# An antibody Fv against a Bordetella carboxypeptidase regulatory-like domain

The site on this target, a carboxypeptidase regulatory-like domain-containing protein from an unclassified Bordetella, posed a problem of mixed chemistry. A helical stretch rich in glutamate lay beside strands bearing nonpolar and polar side chains, and both regions carried arginine. A binder had to accommodate both signs of charge alongside hydrophobic surface. All structures and binding outcomes here were computed, not measured.

Target sequence: MKKPSGRMAGTVAAMALAVAGFMTTAYAQTDGLPTIYSRGQISYTSGGVGQDEEQAFEREAPNWPLALQFSGVGGEFIADVHVSIIKRDGTKVLEAVSQGPFMLVKLPPGAYTLHVAYKHQEQQKNVNISGHASAAFRWNVQ

Starting Fv: VH: QVQLVQSGAEVKKPGASVKVSCKASGYDFIDFRFNWVRQAPGQGLEWIGWINALNGRTKYNEKFKGRVTMTRDTSISTAYMELSRLRSDDTAVYYCATRRVLGPGYFKYWGQGTLVTVSS VL: DIQMTQSPSSLSASVGDRVTITCKASQNIRNYLAWFQQKPGKAPKALIYSASKLLSGVPSRFSGSGSGTDFTLTISSLQPEDFATYYCQQDYNLSYTFGQGTKLEIK

Co-folded model of the target and the binder:
Amino acid sequence: MKKPSGRMAGTVAAMALAVAGFMTTAYAQTDGLPTIYSRGQISYTSGGVGQDEEQAFEREAPNWPLALQFSGVGGEFIADVHVSIIKRDGTKVLEAVSQGPFMLVKLPPGAYTLHVAYKHQEQQKNVNISGHASAAFRWNVQ
Amino acid sequence: QVQLVQSGAEVKKPGASVKVSCKASGYDFIDFRFNWVRQAPGQGLEWIGWINALNGRTKYNEKFKGRVTMTRDTSISTAYMELSRLRSDDTAVYYCATRRVLGPGYFKYWGQGTLVTVSS
Amino acid sequence: DIQMTQSPSSLSASVGDRVTITCKASQNIRNYLAWFQQKPGKAPKALIYSASKLLSGVPSRFSGSGSGTDFTLTISSLQPEDFATYYCQQDYNLSYTFGQGTKLEIK
């Protein structure tokens, strides 16, 4: 069986953390996505570990202003990508660590620079968000 | 300009296999899910499955599981569909069509189609 | 598996008519639905995605509506070039099932 532990806390940790932290960062899981974290107009979720969650990210991605995919050059799934999203004026609007091969971000329309790092290997890409944008980042993982 | 170019028409006998290719140009190949859709003469569209060009993962219509294999070769920007144990009712035009993995939910680019005729 | 049922199977109409084609999903698919047009001898062409979002270059007489299980494609004033077969397609569970099609014929 290759499924992650069902006790991994997704639902149970959220129930056990039904304190201010859970209530201020997220709402009930919907559509198969993991926890959505929010602050102001910015929201994000990250995951895609396991077949059901991978499908949810691919299905939901077009409904989000920004969708990111992280992989090795051979298609390997990777996590722990450090993501910073910066407005044209230099304002950092998000800093997060990916929890799997996908990250979805809600943010206002506009021009942004995406800074991503995996194991000290940094990349960046400019994106313009007017409805939906996507970007993929690949690293040598050997 | 994006273009999907498929391999040429094939004539096969029942029980054989066919492998259809779909070569992409004008795009970064690995950003797409490549779908295969067939249309028998006078019939509607039938989705067969897709392959994610980046990671090689596939999803198949249950009707075709056990008979279909989808692969890709990123070095030549080409997706493949192989259908085995052919029957006469597999006679159809086979299309490849692209959907960006994280993009809007429609098939934007279509190949010209490949006629596969299965006859004894 | 999600079944997509179109109605009617075929439809005859005159230039200038308002035409409505319906598509019903066997389960709730929210707005994950696309509409395609196919003319004889050609590959299909997308018209609408996410149930109601019109693609660039598609005439404004085409519109889509609905969510959940019931969806509608409308052509507000039929033109001669709209003679074609129309397909709905679900995009909810990444299986991309098509409806059986609606052939639109001009009277």

The prefixes H: and L: mark the binder's heavy and light chains, and unprefixed residues belong to the target. Numbering runs sequentially along each chain rather than following an antibody scheme. The starting Fv was the first working design, and substitutions were carried forward only where stated.

## Trial 1: H:Leu54Gln and L:Tyr92Glu

Introducing H:Leu54Gln and L:Tyr92Glu gave no real shift in predicted binding. In CDR-H2, leucine had rested against Gln69 and Arg138, whereas glutamine hydrogen-bonded to Gln69 and the Gly75 backbone. In CDR-L3, glutamate gave up most of tyrosine's contact with Arg59. New polar bonds may have offset the lost packing.

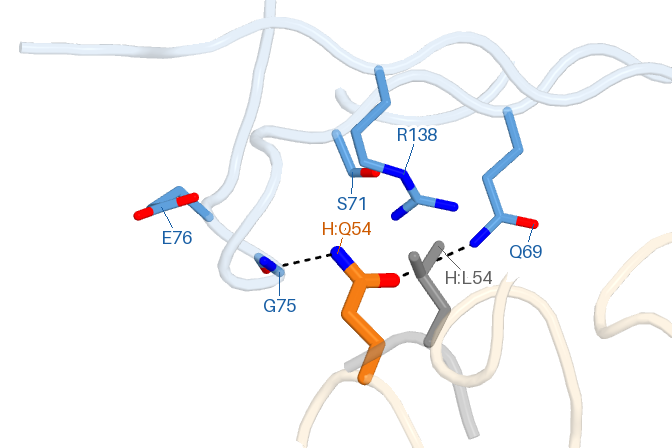
H:Leu54Gln is shown near Gln69, Gly75 and Arg138, with the old side chain gray, the new one orange and target residues blue. Each close-up shows one of several predicted models, with close polar atoms joined by dashes; a bond that most other predictions lack is treated as absent in the text.

## Trial 2: L:Tyr92Arg and L:Leu94Lys

The variant with L:Tyr92Arg and L:Leu94Lys was predicted to bind less tightly than the working design. The arginine formed a salt bridge with the target's Asp31, and the lysine replaced leucine's packing against Glu58 with another. However, L:Arg92 put positive charge beside Arg59, where tyrosine had been neutral. That repulsion, or the cost of desolvating new charges, may have outweighed the bridges.

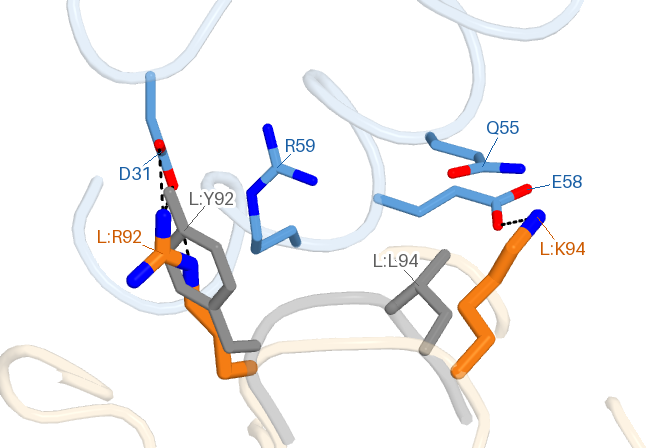
L:Tyr92Arg and L:Leu94Lys are shown with the target's Asp31, Gln55, Glu58 and Arg59.

## Trial 3: H:Leu54Thr and H:Arg57Asn

When H:Leu54Thr and H:Arg57Asn were introduced into CDR-H2, modelled binding held steady. Threonine only grazed leucine's former partners, and asparagine lost arginine's salt bridge to Glu54 and contact with Phe77. New interactions elsewhere, including a hydrogen bond from H:Asn55 to Glu54, may have compensated.

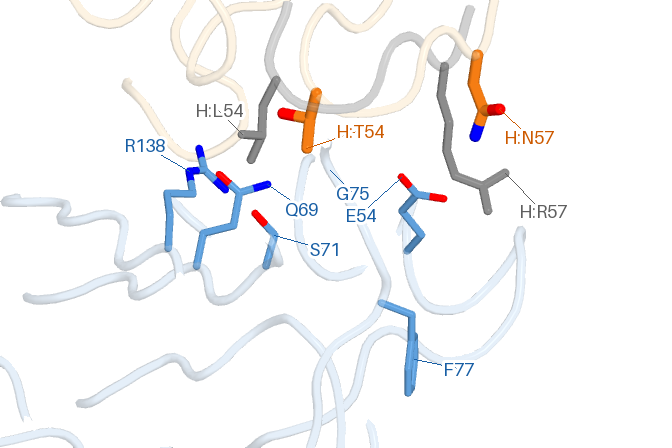
H:Leu54Thr and H:Arg57Asn are shown with Glu54, Gln69, Phe77 and Arg138.

## Trial 4: H:Asp31Thr and L:Tyr32Phe

For H:Asp31Thr with L:Tyr32Phe, predicted binding was steady. CDR-H1 lost its salt bridge to Arg138. In CDR-L1, phenylalanine lay against Arg59, Glu60 and Asn63 without tyrosine's hydrogen bonds to the latter two. These polar links seemed to contribute little net benefit, perhaps because water competed for them.

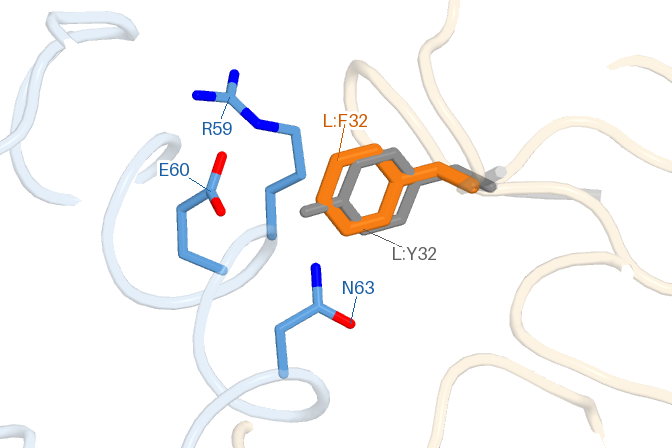
L:Tyr32Phe is shown with Arg59, Glu60 and Asn63.

## Trial 5: L:Tyr92Phe

In the computational screen, L:Tyr92Phe was predicted to leave binding essentially unchanged. Both rings leaned on Arg59, suggesting that the hydroxyl was dispensable.

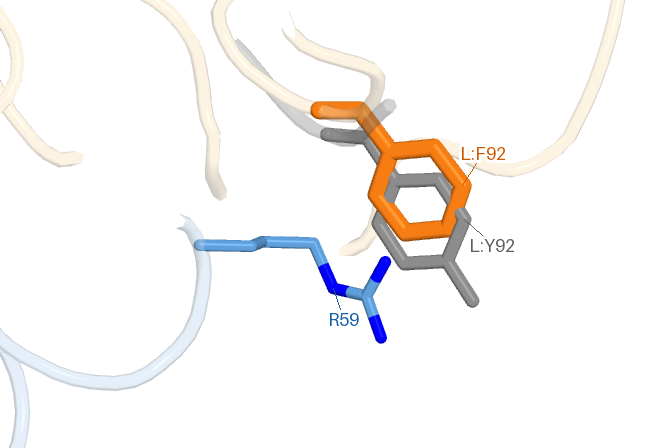
L:Tyr92Phe is shown beside Arg59.

## Trial 6: H:Asn52Ser and H:Leu102Tyr

The computed effect of H:Asn52Ser with H:Leu102Tyr on binding was negative. In CDR-H3, leucine had nestled among Ala61, Ala67, Leu68, Gln69 and Phe102, with its backbone hydrogen-bonded to His132. Tyrosine reached further, to Met103 and Leu104, but lost the His132 bond, so its bulk may have displaced the loop. Serine also lost asparagine's faint contacts with Glu58 and Gln69, and either substitution could have contributed.

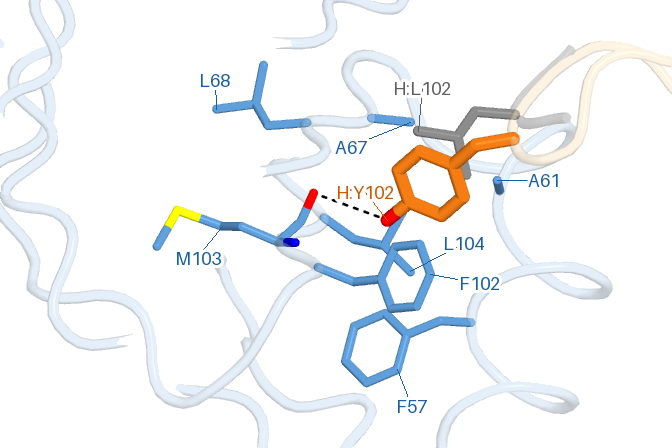
H:Leu102Tyr is shown among Phe57, Ala61, Ala67, Phe102 and Met103.

## Trial 7: H:Trp50Tyr

Introducing H:Trp50Tyr produced no appreciable shift in computed binding. Neither ring at this CDR-H2 position made lasting contact with the target, which fitted the result.

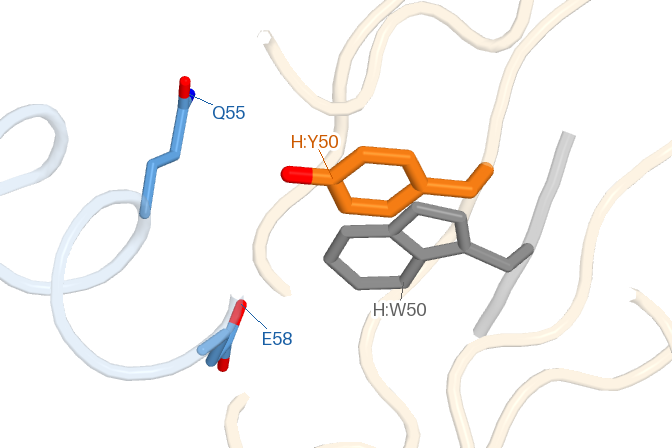
H:Trp50Tyr is shown with Gln55 and Glu58.

## Trial 8: H:Arg99Lys and H:Val101Leu

The variant with H:Arg99Lys and H:Val101Leu was expected to bind about as tightly as the working design. In CDR-H3, lysine brushed Glu58 where arginine had made no stable contact, while leucine sat more loosely against Glu58 than valine had. New hydrogen bonds from H:Asn52 and H:Asn55 to Glu54 may have balanced this.

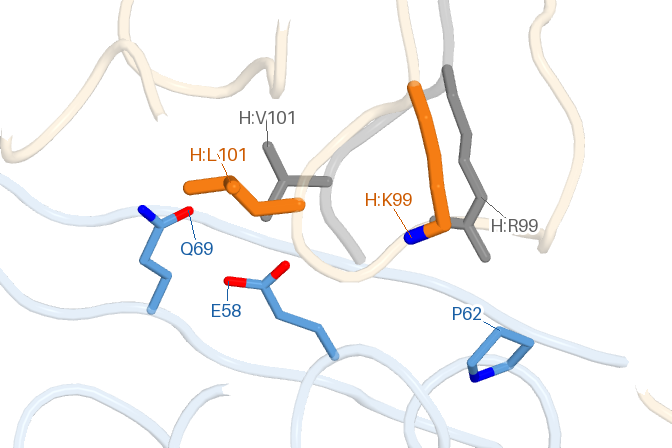
H:Arg99Lys and H:Val101Leu are shown with Glu58, Pro62 and Gln69.

## Trial 9: H:Ile30Leu and L:Tyr92Glu

When H:Ile30Leu and L:Tyr92Glu were introduced, predicted binding improved, and both joined the working design. The CDR-H1 leucine lay against Arg138 as isoleucine had, and glutamate scarcely reached Arg59, so the direct contacts did not explain the gain. Elsewhere, H:Asp28 gained a salt bridge to Arg138, H:Asn52 a hydrogen bond to Glu58, and H:Asn55 one to Glu54, while L:Arg30 lost its bridge to the target's Asp31. The interface may have settled differently, but neither substitution was tested alone.

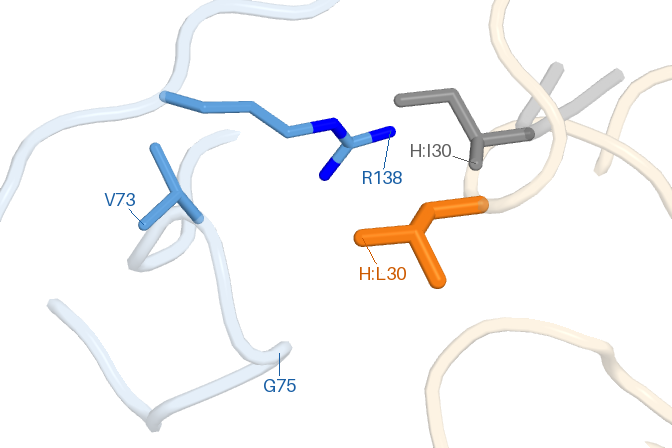
H:Ile30Leu is shown with Val73, Gly75 and Arg138.

## Trial 10: L:Asn31Pro and L:Leu94Thr

For L:Asn31Pro with L:Leu94Thr, predicted binding was far lower. In the new working design, L:Asn31 had hydrogen-bonded to Asn63, and L:Leu94 had covered Gln55 and Arg59. Proline lost that bond, threonine only skimmed Gln55, and L:Tyr32 lost its bond to the Arg59 backbone. The light chain's hold on the helical stretch probably loosened, perhaps partly because proline constrained CDR-L1.

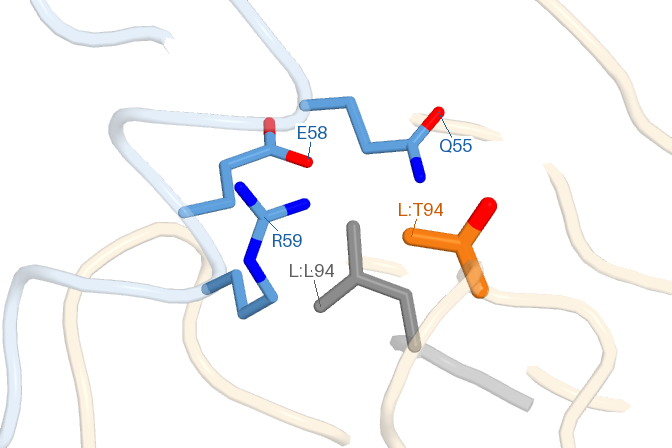
L:Leu94Thr is shown with Gln55, Glu58 and Arg59.

## Trial 11: H:Leu102Pro and L:Tyr32Glu

H:Leu102Pro with L:Tyr32Glu was predicted to weaken binding greatly. Proline, which lacks a backbone NH, lost the His132 bond and leucine's contacts with Phe57, Ala61 and Phe102, lying toward Ser134 instead. Glutamate kept a hydrogen bond to Asn63 but placed negative charge near Glu60. Lost hydrophobic burial and repulsion were both plausible causes.

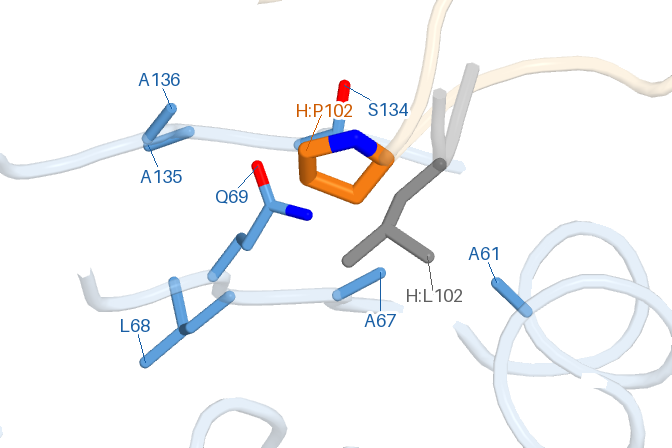
H:Leu102Pro is shown with Ala61, Ala67, Gln69 and Ser134.

## Trial 12: H:Leu54Val and L:Tyr32Ile

The modelled effect of H:Leu54Val with L:Tyr32Ile on binding was neutral. Valine preserved leucine's contact with Gly75, while isoleucine kept none of tyrosine's interactions with Arg59, Glu60 and Asn63. The contacts did not explain this tolerance, which suggested that the previous trial's decline involved more than the missing tyrosine.

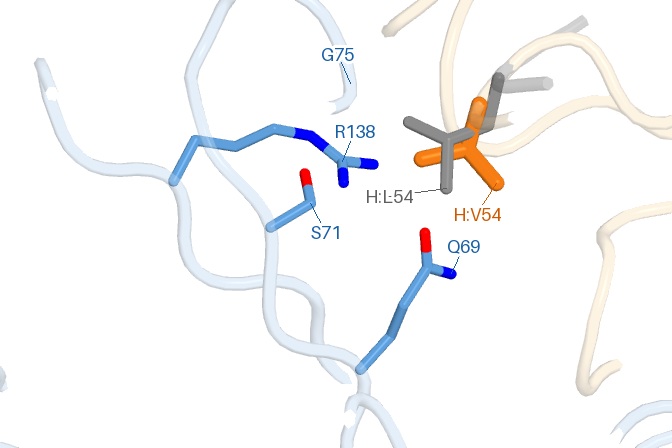
H:Leu54Val is shown with Gln69, Ser71 and Gly75.

## Trial 13: H:Arg33Ser and H:Leu102Trp

Introducing H:Arg33Ser and H:Leu102Trp brought a decline in predicted binding. Serine removed the CDR-H1 salt bridge to Glu58. Tryptophan lay across Ala67, Gln69, Ser134 and Ala136, without leucine's contacts to Phe57 and Phe102 or its His132 bond. The indole may have been too large for leucine's niche, although the lost bridge could also have been responsible.

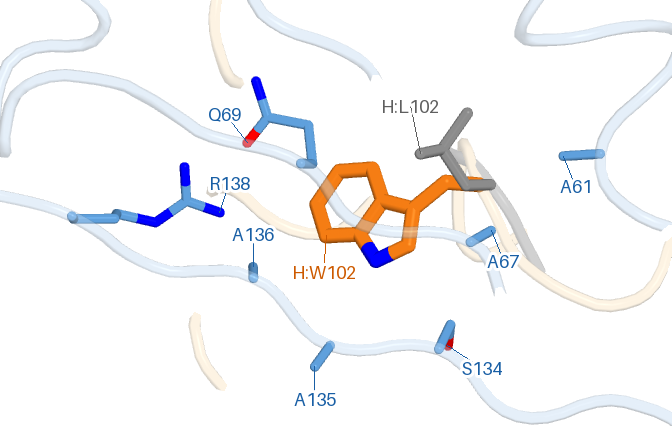
H:Leu102Trp is shown with Ala67, Gln69, Ser134 and Ala136.

## Trial 14: H:Leu30Thr and H:Val101Arg

The variant with H:Leu30Thr and H:Val101Arg was predicted to bind much less tightly than the working design. Threonine traded packing against Arg138 for a hydrogen bond. Arginine bonded to Glu58 and Gln69 but abandoned valine's contact with Phe102, and the hydrogen bonds from H:Asn52 to Glu58 and H:Arg100 to Ser134 disappeared. The new polar pairs apparently could not repay the lost packing and disturbed neighbours.

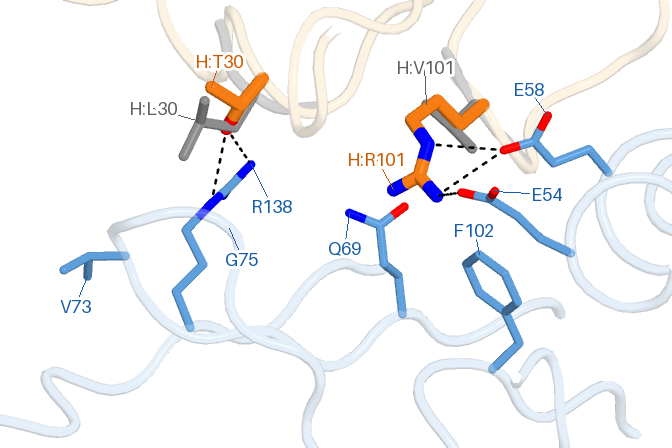
H:Leu30Thr and H:Val101Arg are shown with Glu58, Gln69, Phe102 and Arg138.

## Trial 15: H:Arg33Lys

When H:Arg33Lys was introduced, computed binding improved, and the substitution was kept. Lysine preserved the salt bridge to Glu58. H:Asp31 replaced H:Asp28 as the salt-bridge partner of Arg138, which also bonded to the H:Leu30 backbone, while H:Asn52 and H:Arg100 lost hydrogen bonds. The gain belonged to this substitution alone, possibly because its smaller charged group let CDR-H1 sit more comfortably.

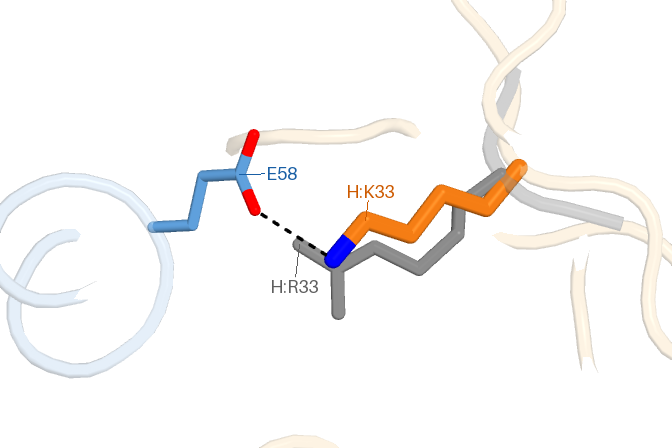
H:Arg33Lys is shown beside Glu58.

## Trial 16: H:Lys33His and L:Glu92His

For H:Lys33His with L:Glu92His, modelled binding stayed level. H:His33 held Glu58 by a hydrogen bond instead of a salt bridge, and L:His92 lost an already faint contact with Arg59. A compact hydrogen-bonding partner for Glu58 may therefore have sufficed.

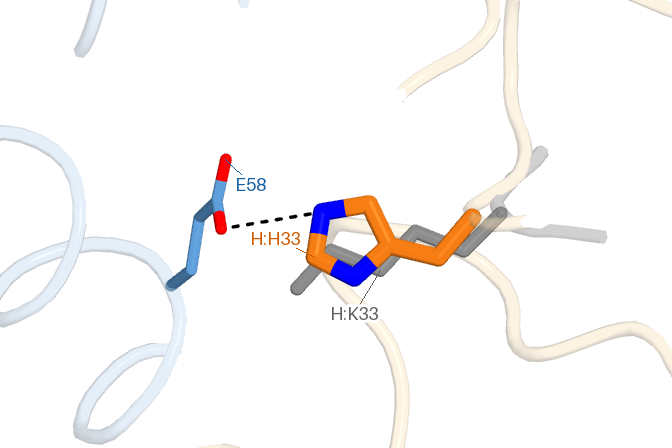
H:Lys33His is shown beside Glu58.

## Trial 17: H:Asp31Val and H:Leu54Met

H:Asp31Val with H:Leu54Met was predicted to strengthen binding, and both were kept. Valine surrendered the Arg138 salt bridge and made only glancing contacts, but H:Asp28 took that bridge back. Methionine retained leucine's contacts with Ser71 and Gly75 and extended to Gln69, Pro101 and Phe102. Its flexible chain plausibly filled this surface better, though the two substitutions were not separated.

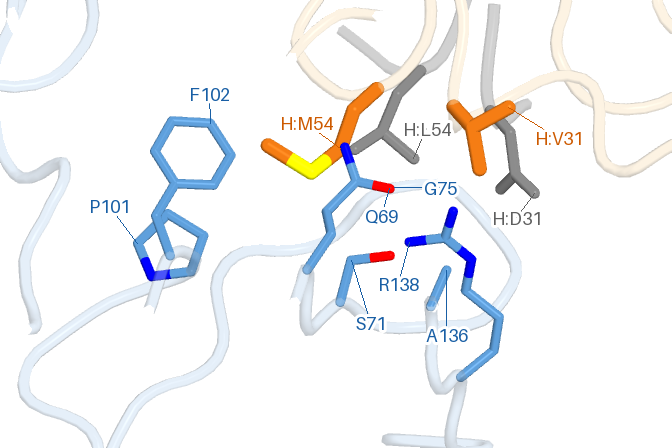
H:Asp31Val and H:Leu54Met are shown with Gln69, Ser71, Gly75, Pro101, Phe102 and Arg138.

## The final design

The best design came from trial 17 and was predicted to bind far better than the start, with a confidently modelled interface. It carried H:Ile30Leu, H:Asp31Val, H:Arg33Lys, H:Leu54Met and L:Tyr92Glu.

Final Fv: VH: QVQLVQSGAEVKKPGASVKVSCKASGYDFLVFKFNWVRQAPGQGLEWIGWINAMNGRTKYNEKFKGRVTMTRDTSISTAYMELSRLRSDDTAVYYCATRRVLGPGYFKYWGQGTLVTVSS VL: DIQMTQSPSSLSASVGDRVTITCKASQNIRNYLAWFQQKPGKAPKALIYSASKLLSGVPSRFSGSGSGTDFTLTISSLQPEDFATYYCQQDENLSYTFGQGTKLEIK

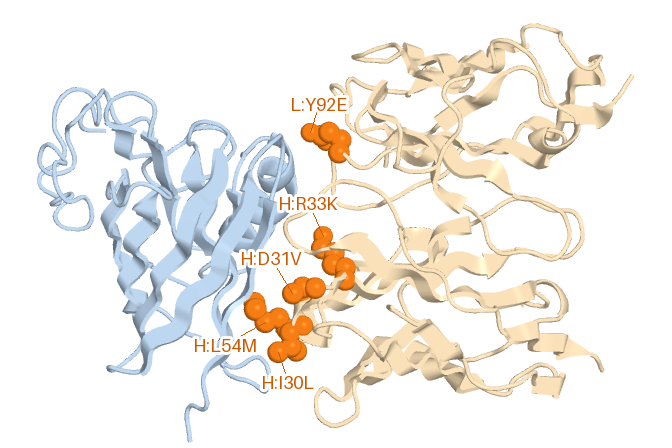
The final complex is shown with the target pale blue, the binder pale orange and side chains changed from the start as orange spheres.

## What this target wants from a binder

The predictions favored medium-sized nonpolar side chains around Phe102: H:Leu102, which also met Phe57, Ala61 and Ala67, together with H:Val101 and H:Met54. Around them, they favored polar partners for the target's charges, with H:Lys33 at Glu58, H:Asn52, H:Asn55 and H:Arg57 at Glu54, and H:Asp28 at Arg138 beside the packing of H:Leu30. Some salt bridges, including that of H:Arg57, appeared replaceable.

The light chain met the helical stretch through L:Arg30, L:Tyr32 and the nonpolar L:Leu94. Position L:32 tolerated phenylalanine or isoleucine, and L:92 accepted several side chains.

The changes to avoid all came in pairs, so individual blame remained uncertain. The predictions disfavored variants with aromatics or proline at H:102, proline at L:31, serine at H:33, arginine at H:101, polar replacements at H:30 or L:94, or new like charges beside Arg59 or Glu60. Overall, they favored preserving nonpolar fit over trading it for extra salt bridges.